Client: The target is a DipZ thioredoxin-like C-terminal domain-containing protein from Chloroflexota.

Target sequence: MIYLEGSWYNGPESLRHGRETQDFEDYMLIRFSALSVNAVIKPDETDPAPYKVLVTLDGEYMTDANKGQDVVIEDDGRSFLVIDEPRLYAIVEAPTFGTYDLKLSSNSDDFDLYAFTFGVYESGI

Starting minibinder: DELIKALMEFARKYKFLIVIFIEPVDPEDPNRLKIELYAVKLEKDKDDNGKVKVTAVYKLEKIVDKKDLQESLVDLIKEMRELIEKN

Folding the sequences together gives this model.
Amino acid sequence: MIYLEGSWYNGPESLRHGRETQDFEDYMLIRFSALSVNAVIKPDETDPAPYKVLVTLDGEYMTDANKGQDVVIEDDGRSFLVIDEPRLYAIVEAPTFGTYDLKLSSNSDDFDLYAFTFGVYESGI
Amino acid sequence: DELIKALMEFARKYKFLIVIFIEPVDPEDPNRLKIELYAVKLEKDKDDNGKVKVTAVYKLEKIVDKKDLQESLVDLIKEMRELIEKN
């Protein structure tokens, strides 16, 4: 199940966030049943300034126990993806199989998402 | 990365999100994997602001050895392109 809050559009190539904001009020919510989640995400090609995506799992910031390799936990406990190049980002590596709500919140109108992978094995792709 | 190139080339031509599921065929044999690759359409629901209807329009699946996973994913994306072009 996918839920979008705020300004989003299904562009010719991707699912794209459609406005700039200041407080991470716009988000994508994905309910999934798996051990791992990865996504192919790209910054804007014409102005590739890095941007952050705030990440929560089941309404909580991520921890070392469940974060993917590309998630960074800042000093205040918030967990982010830093999007600085087009690639596969490792977002969730849960310790147990389950149904989770992944929330990706973006202030940037450069956020472009192309694909998801969901895994039920310990190795990443 | 050949997989990333294949996904981006696919996305440039078609209005589909690719969703991939990978799991062992037998939990006791982690080297034998089933891949399910979906091309999905996302449509905003007029009756429920923010909710997105996810429709799986095409599905391909394949059972592979773990060592062949990356190559098999690239091949499945190419097969998905052919499937869309015929319909």

Consultant: All structures and binding effects here are computed predictions, not experimental measurements.

Client: Would p.Lys15Leu + p.Lys66Asn in the binder be a gain or a loss for binding?

Consultant: A predicted loss, so the starting design remains the running best. The binder's loop residue Lys15 originally rests against the target's Pro12, while Lys66 makes no consistent contact. The mutant cannot be placed reliably on the target, so its contacts offer no explanation.

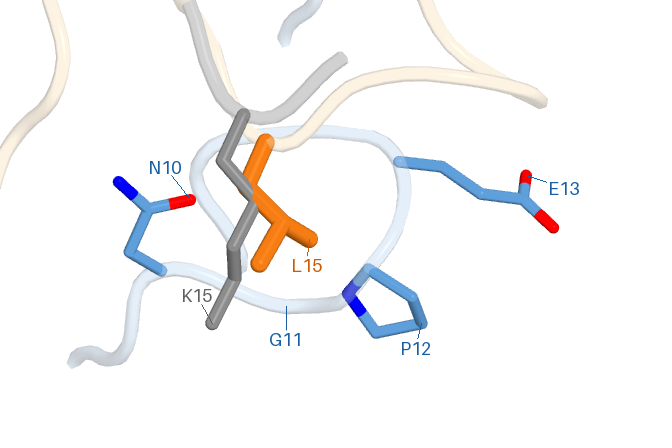
Binder mutation p.Lys15Leu, with the old side chain gray, the new one orange, and target Asn10, Gly11, Pro12 and Glu13 blue. Here and below, any dashes link polar atoms that lie close in one sampled model; the text goes by what most predictions agree on, which may be fewer bonds.

Client: How does p.Ile4Val + p.Phe21Tyr affect the bound state?

Consultant: It is predicted to be stabilised, and this design becomes the running best. In the binder's first helix, Val4 meets the target's Arg87 and Leu88, as isoleucine did. In its first strand, Tyr21 keeps phenylalanine's contact with target Phe118. Unchanged partners leave the gain unexplained, and neither mutation can be credited alone.

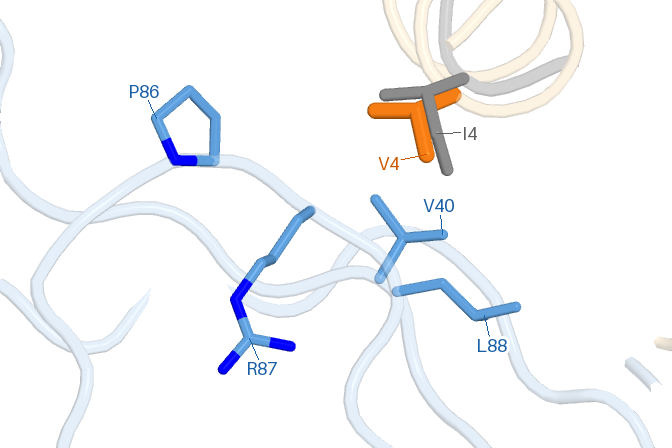
p.Ile4Val beside target Val40, Pro86, Arg87 and Leu88.

Client: Is p.Leu42Val + p.Asn49Asp a favourable change?

Consultant: It is predicted to be neutral and is not kept. In the binder's second strand, Val42 retains the backbone hydrogen bond to target Asn10 but, being shorter, no longer reaches Leu15. Binder loop residue 49 gives up only a faint contact with target Tyr3.

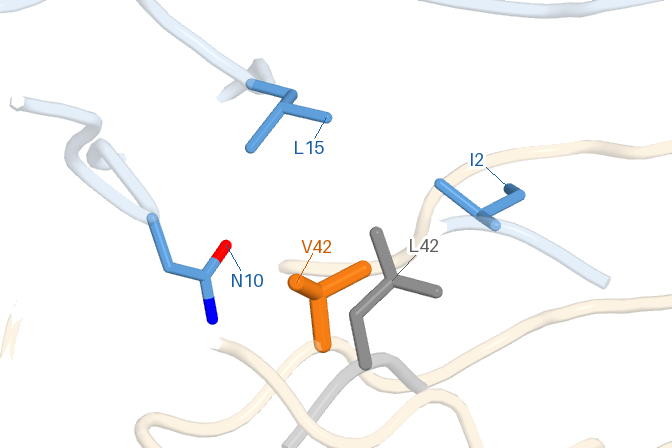
p.Leu42Val beside target Ile2, Asn10 and Leu15.

Client: True or false: p.Met8Leu would cost some binding.

Consultant: False; predicted binding is retained, and the running best stands. This first-helix side chain trades the target's Lys42 and Pro86 for Val40 and Tyr114. Binder Lys44 gains contact with target Asn10 as binder Leu42 loses its hydrogen bond there. The exchanges seem to balance.

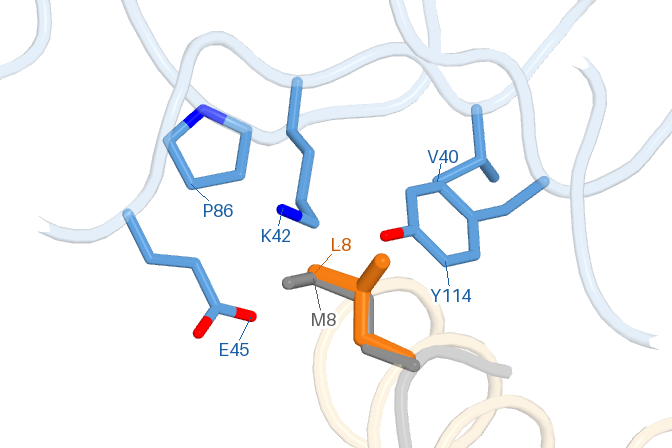
p.Met8Leu beside target Val40, Lys42, Glu45, Pro86 and Tyr114.

Client: What's the verdict on p.Leu17Phe?

Consultant: Favourable: predicted binding improves, making this the running best. Leucine in the binder's first strand touches the target's Tyr114 and Phe116. Phenylalanine keeps both, adds Glu13, Ser14, Leu113 and Ala115, and forms a backbone hydrogen bond with Pro12. The larger ring probably fills the space between the target's loop and strand better. Binder Lys15 also gains a salt bridge to target Glu13.

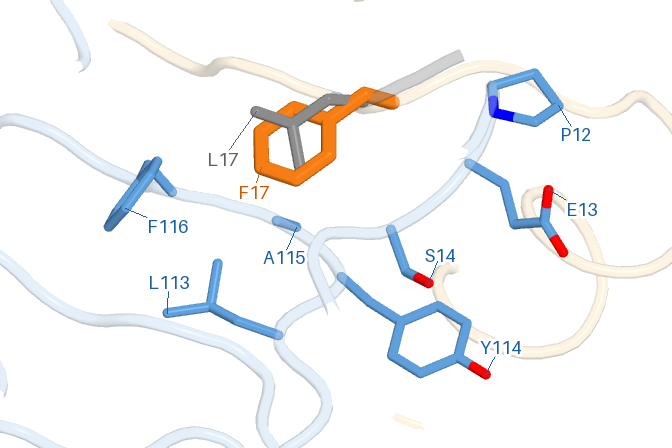
p.Leu17Phe among target Pro12, Glu13, Ser14 and Leu113 to Phe116.

Client: Would p.Phe17Leu + p.Glu23Ser be a gain or a loss?

Consultant: A predicted loss, so both are dropped. Binder Leu17 retreats to the target's Tyr114 and Phe116, and the Lys15 salt bridge disappears. Further along the binder strand, Ser23 touches target Val120 just as glutamate did. Given the previous design, losing the ring is the likelier cause.

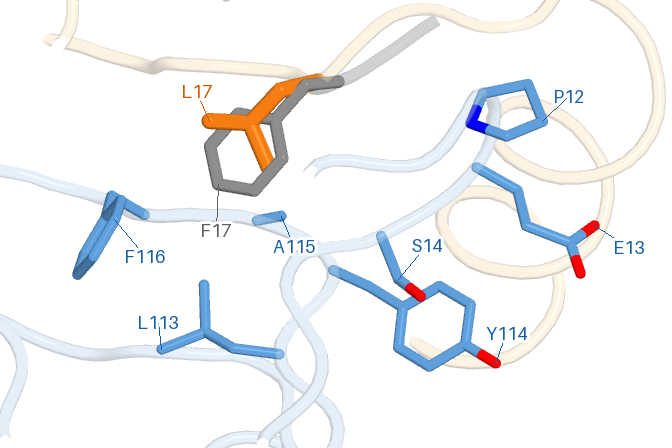
p.Phe17Leu among target Pro12, Glu13, Ser14 and Leu113 to Phe116.

Client: What does p.Glu43Ile + p.Lys44Leu do to the bound state?

Consultant: It is essentially unaltered in the prediction, so neither is kept. Binder strand residue 43 only grazes target Asn10 either way. In the following loop, Leu44 extends lysine's contact with Asn10 to the target's Leu4, Trp8 and Tyr9. A hydrophobic side chain fits here, but without evident benefit.

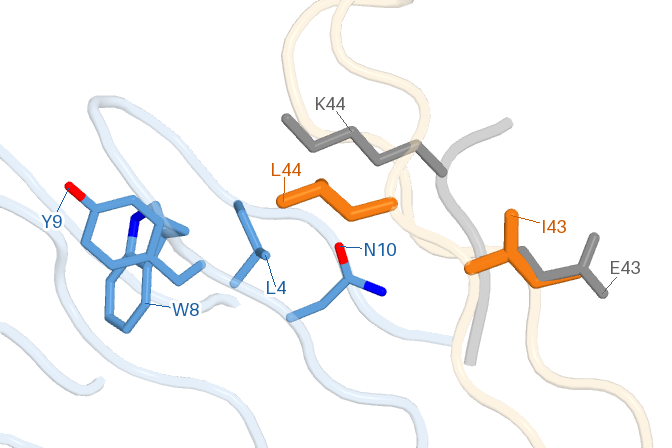
p.Glu43Ile + p.Lys44Leu beside target Leu4, Trp8, Tyr9 and Asn10.

Client: Is p.Ile18Arg + p.Ile20Met favourable?

Consultant: No, strongly unfavourable in the prediction, and it is discarded. Both binder strand positions keep their backbone hydrogen bonds, 18 to target Phe116 and 20 to Phe116 and Phe118. Met20 still touches target Thr117 and Arg18 now meets Ala115, but binder Ala11 and Phe17 lose target Glu13. A charge beside Ala115 may be costly, as may losing two branched side chains that suit strands.

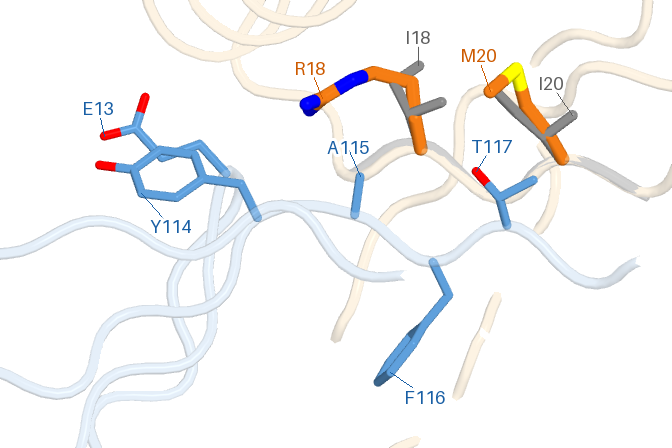
p.Ile18Arg + p.Ile20Met beside target Glu13 and Tyr114 to Thr117.

Client: True or false: p.Arg12Lys would weaken binding.

Consultant: False; binding is predicted to hold, and the running best is unchanged. Arginine in the binder's first helix only brushes the target's Lys42 and Glu45. Lysine brings the same positive charge close to that Lys42, with no apparent penalty.

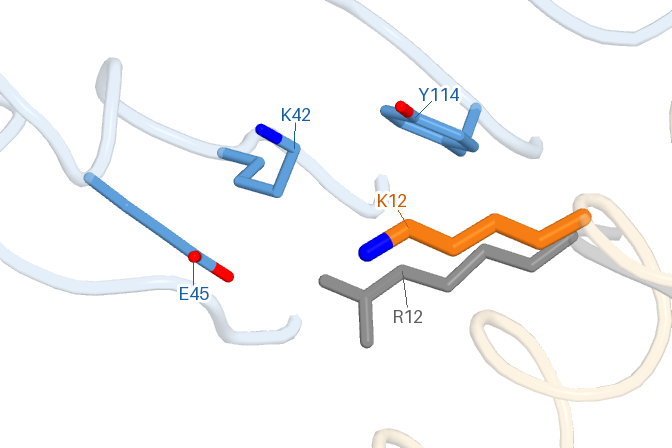
p.Arg12Lys beside target Lys42, Glu45 and Tyr114.

Client: And the verdict on p.Gly50Leu + p.Leu69Trp?

Consultant: Neutral, with predicted binding unchanged, so neither carries forward. Binder loop residue 50 keeps its hydrogen bond to target Leu4, which uses only backbone atoms. In the binder's second helix, residue 69 swaps the target's Tyr121 for Ile125, apparently an even trade.

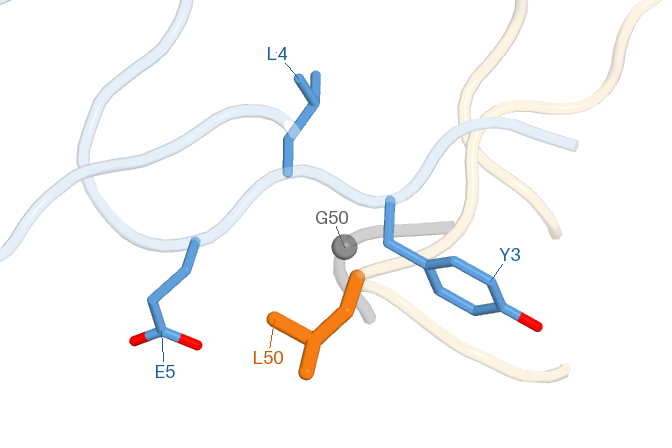
p.Gly50Leu beside target Tyr3, Leu4 and Glu5.

Client: Is p.Phe16Tyr + p.Tyr21Met a gain or a loss?

Consultant: Neither, by prediction, and the running best stays. Binder loop residue 16 skims the target's Pro12 and Glu13 with either ring. Met21 has much less contact with target Phe118 than tyrosine had, suggesting that a ring at 21 is not essential.

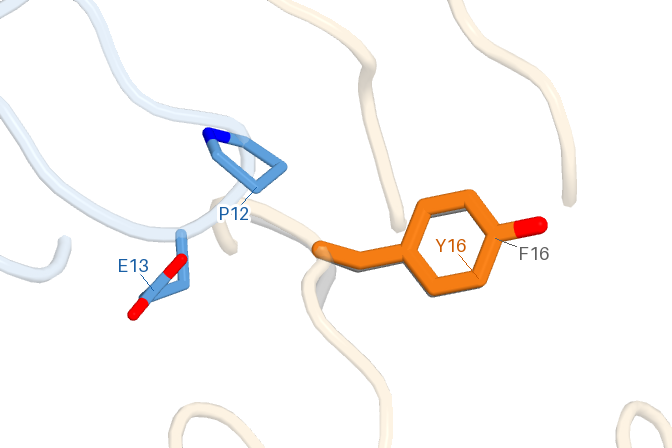
p.Phe16Tyr beside target Pro12 and Glu13.

Client: How would you characterise the bound state with p.Ile22Tyr?

Consultant: Unaltered in the model, so isoleucine stays. This binder strand residue keeps its backbone hydrogen bonds to target Phe118 and Val120. Tyrosine leaves the target's Tyr121 for Phe118, Gly119 and Glu122, and hydrogen-bonds to Ser36 and the Gly124 backbone. Binder Leu69 also loses Tyr121, which may offset the additions.

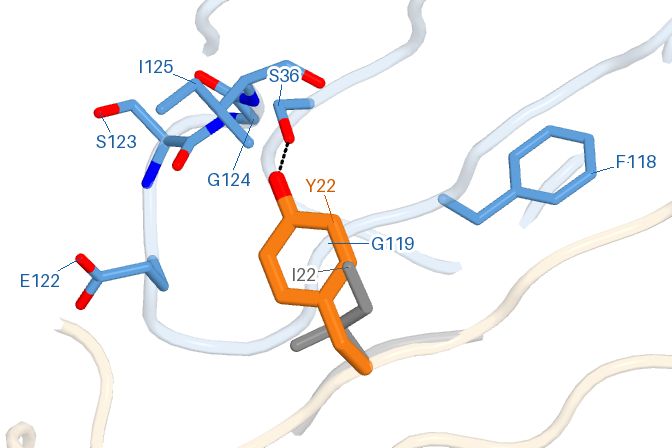
p.Ile22Tyr beside target Ser36, Phe118, Gly119 and Glu122 to Ile125.

Client: Would p.Val52Phe be favourable?

Consultant: No, it is predicted to be unfavourable and is dropped. Valine in this binder loop nestles against the target's Ile2, Leu4 and Asn10, with a backbone hydrogen bond to Ile2. Phenylalanine keeps Leu4 and Asn10 but loses Ile2 and the bond. Its bulk probably holds the backbones apart.

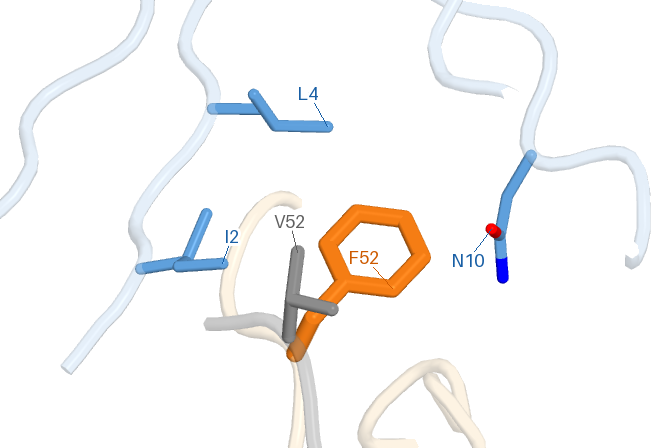
p.Val52Phe beside target Ile2, Leu4 and Asn10.

Client: True or false: p.Met8Ile + p.Phe16Met would cost binding.

Consultant: False; it gains predicted binding and becomes the running best. Binder Ile8 keeps methionine's current contacts with target Val40 and Tyr114 but not Lys42, while Met16 remains peripheral to Pro12 and Glu13. Binder Leu42 newly meets target Pro12. The fit may be snugger, but leucine at 8 had the same partners without a gain, so the cause and each mutation's share are unclear.

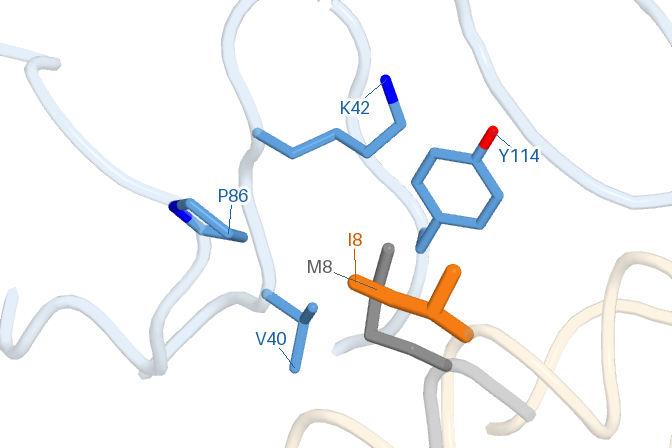
p.Met8Ile beside target Val40, Lys42, Pro86 and Tyr114.

Client: What's your verdict on p.Glu43Gly + p.Lys44Glu?

Consultant: Unfavourable, with much weaker predicted binding; it is not kept. Both binder positions lose touch with target Asn10. Binder Ala11, Lys15 and Phe17 lose target Glu13, which pairs with Arg12 instead. Since isoleucine and leucine were tolerated here, glycine may loosen the strand, or glutamate may suit this acidic target poorly.

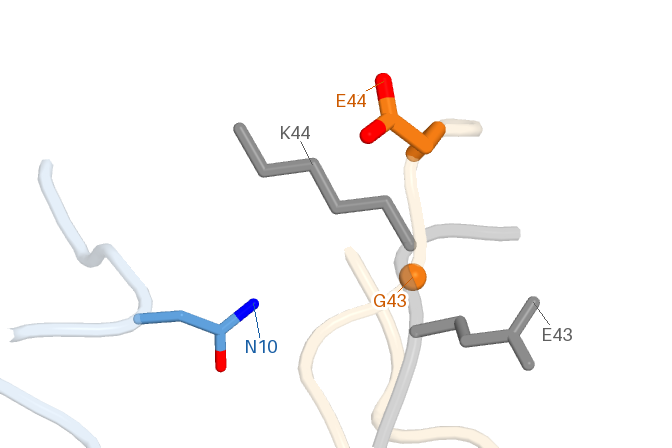
p.Glu43Gly + p.Lys44Glu beside target Asn10.

Client: Gain or loss for p.Leu7Trp?

Consultant: Neither is predicted, so leucine stays. In the binder's first helix it touches target Val40, and tryptophan adds Leu88 and Thr117. There seems to be room for the ring but no reward for it.

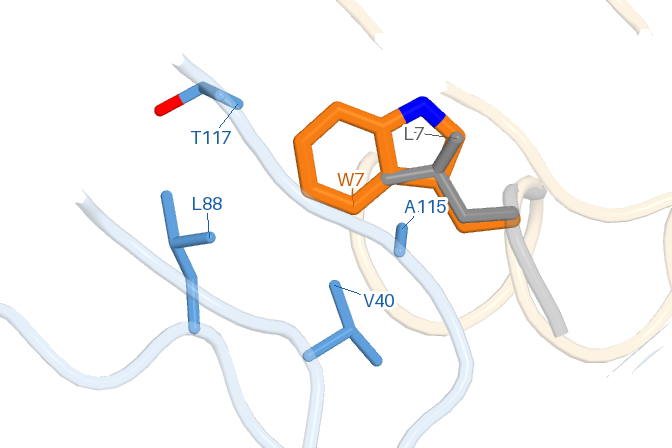
p.Leu7Trp beside target Val40, Leu88, Ala115 and Thr117.

Client: What is the impact of p.Ile20Val on the bound state?

Consultant: It is predicted to be unaltered, leaving the running best in place. Binder Val20 preserves the backbone hydrogen bonds to target Phe116 and Phe118 and the contact with Thr117. Both side chains branch close to the backbone, which probably makes them interchangeable in this strand.

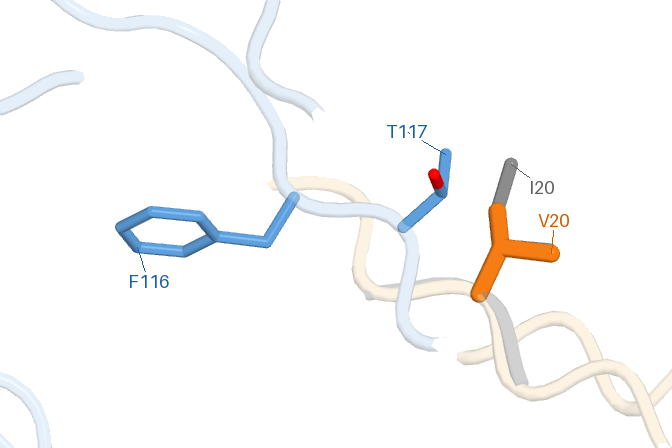
p.Ile20Val beside target Phe116 and Thr117.

Client: Is p.Val4Ile + p.Lys15Tyr favourable?

Consultant: No, the predicted loss is large, and both are dropped. Binder Ile4 keeps the target's Arg87 and Leu88 while trading Pro86 for Val40. Tyr15 leans on target Pro12 but cannot form lysine's salt bridge to Glu13. That lost charge is a plausible cause, although this also undoes one mutation from an earlier favourable pair.

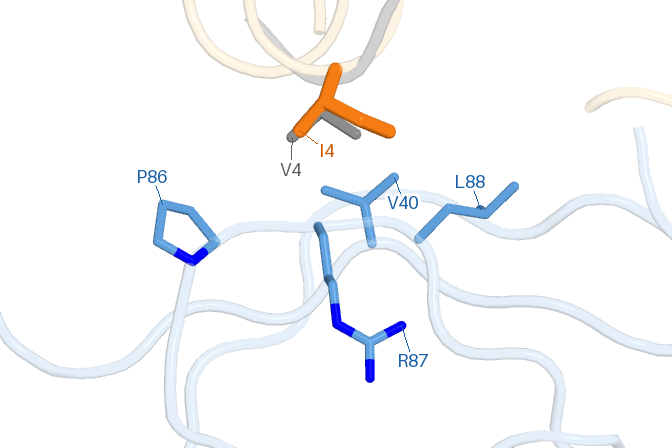
p.Val4Ile beside target Val40, Pro86, Arg87 and Leu88.

Client: True or false: p.Asp48Gly would cost binding.

Consultant: False; predicted binding improves, and this becomes the running best. Aspartate in this binder loop brushes target Tyr3, whereas glycine lies lightly against Leu4, Gly6 and Trp8. Binder Phe17 gains target Leu15, and binder Val52 loses Asn10. Such faint direct contacts explain little; added flexibility or the removed negative charge may help the loop settle.

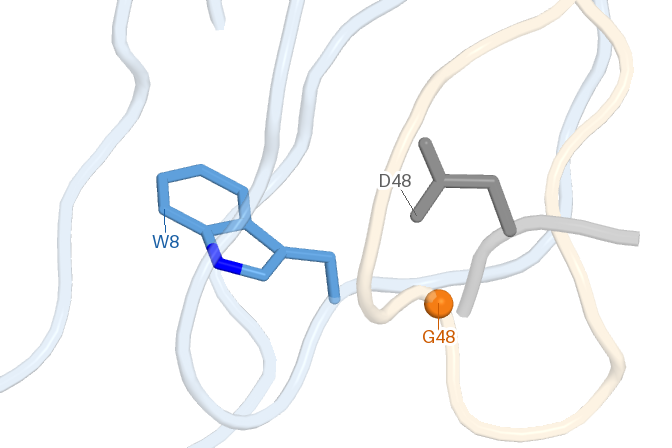
p.Asp48Gly near target Trp8, with the old binder overlaid on the new pose.

Client: Which design is best overall?

Consultant: The one carrying p.Ile4Val + p.Met8Ile + p.Phe16Met + p.Leu17Phe + p.Phe21Tyr + p.Asp48Gly. It is predicted to bind far better than the start, with a confidently modelled interface.

Final sequence: DELVKALIEFARKYKMFIVIYIEPVDPEDPNRLKIELYAVKLEKDKDGNGKVKVTAVYKLEKIVDKKDLQESLVDLIKEMRELIEKN

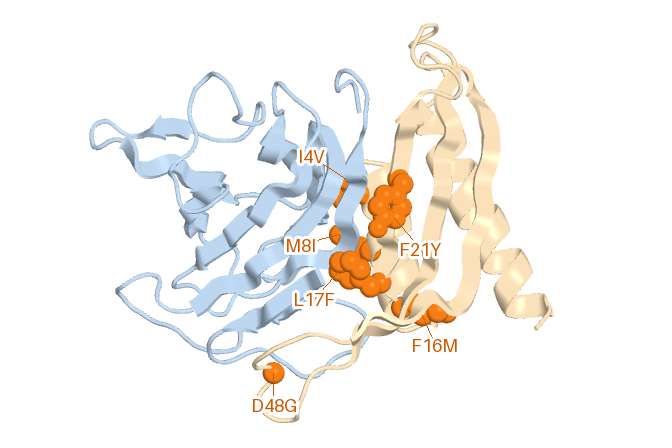
The final complex, with the target pale blue, the binder pale orange, and side chains that differ from the start as orange spheres.

Client: What does this target want from a binder?

Consultant: The predictions favour a strand paired with the target's Phe116 to Val120 through the backbone of binder residues 18, 20 and 22. Isoleucine at 18 and isoleucine or valine at 20 suit it. The clearest side-chain preference is phenylalanine at 17, between the target's Glu13 loop and Leu113 to Phe116.

On the binder's first helix, they favour hydrophobic residues at 4, 7 and 8, facing target Val40, Pro86 to Leu88, Tyr114 and Ala115. Lysine at binder 15 appears worth keeping for target Glu13, although it is never changed alone. Along the target's N-terminal stretch, they favour glycine at binder 48, a compact valine at 52, and lysine or leucine at 44.

They disfavour a bulky ring at binder 52, arginine at 18 with methionine at 20, and glycine at 43 with glutamate at 44. Extra contact alone is not enough: larger rings at 7 and 22 touch more of the target without improving predicted binding.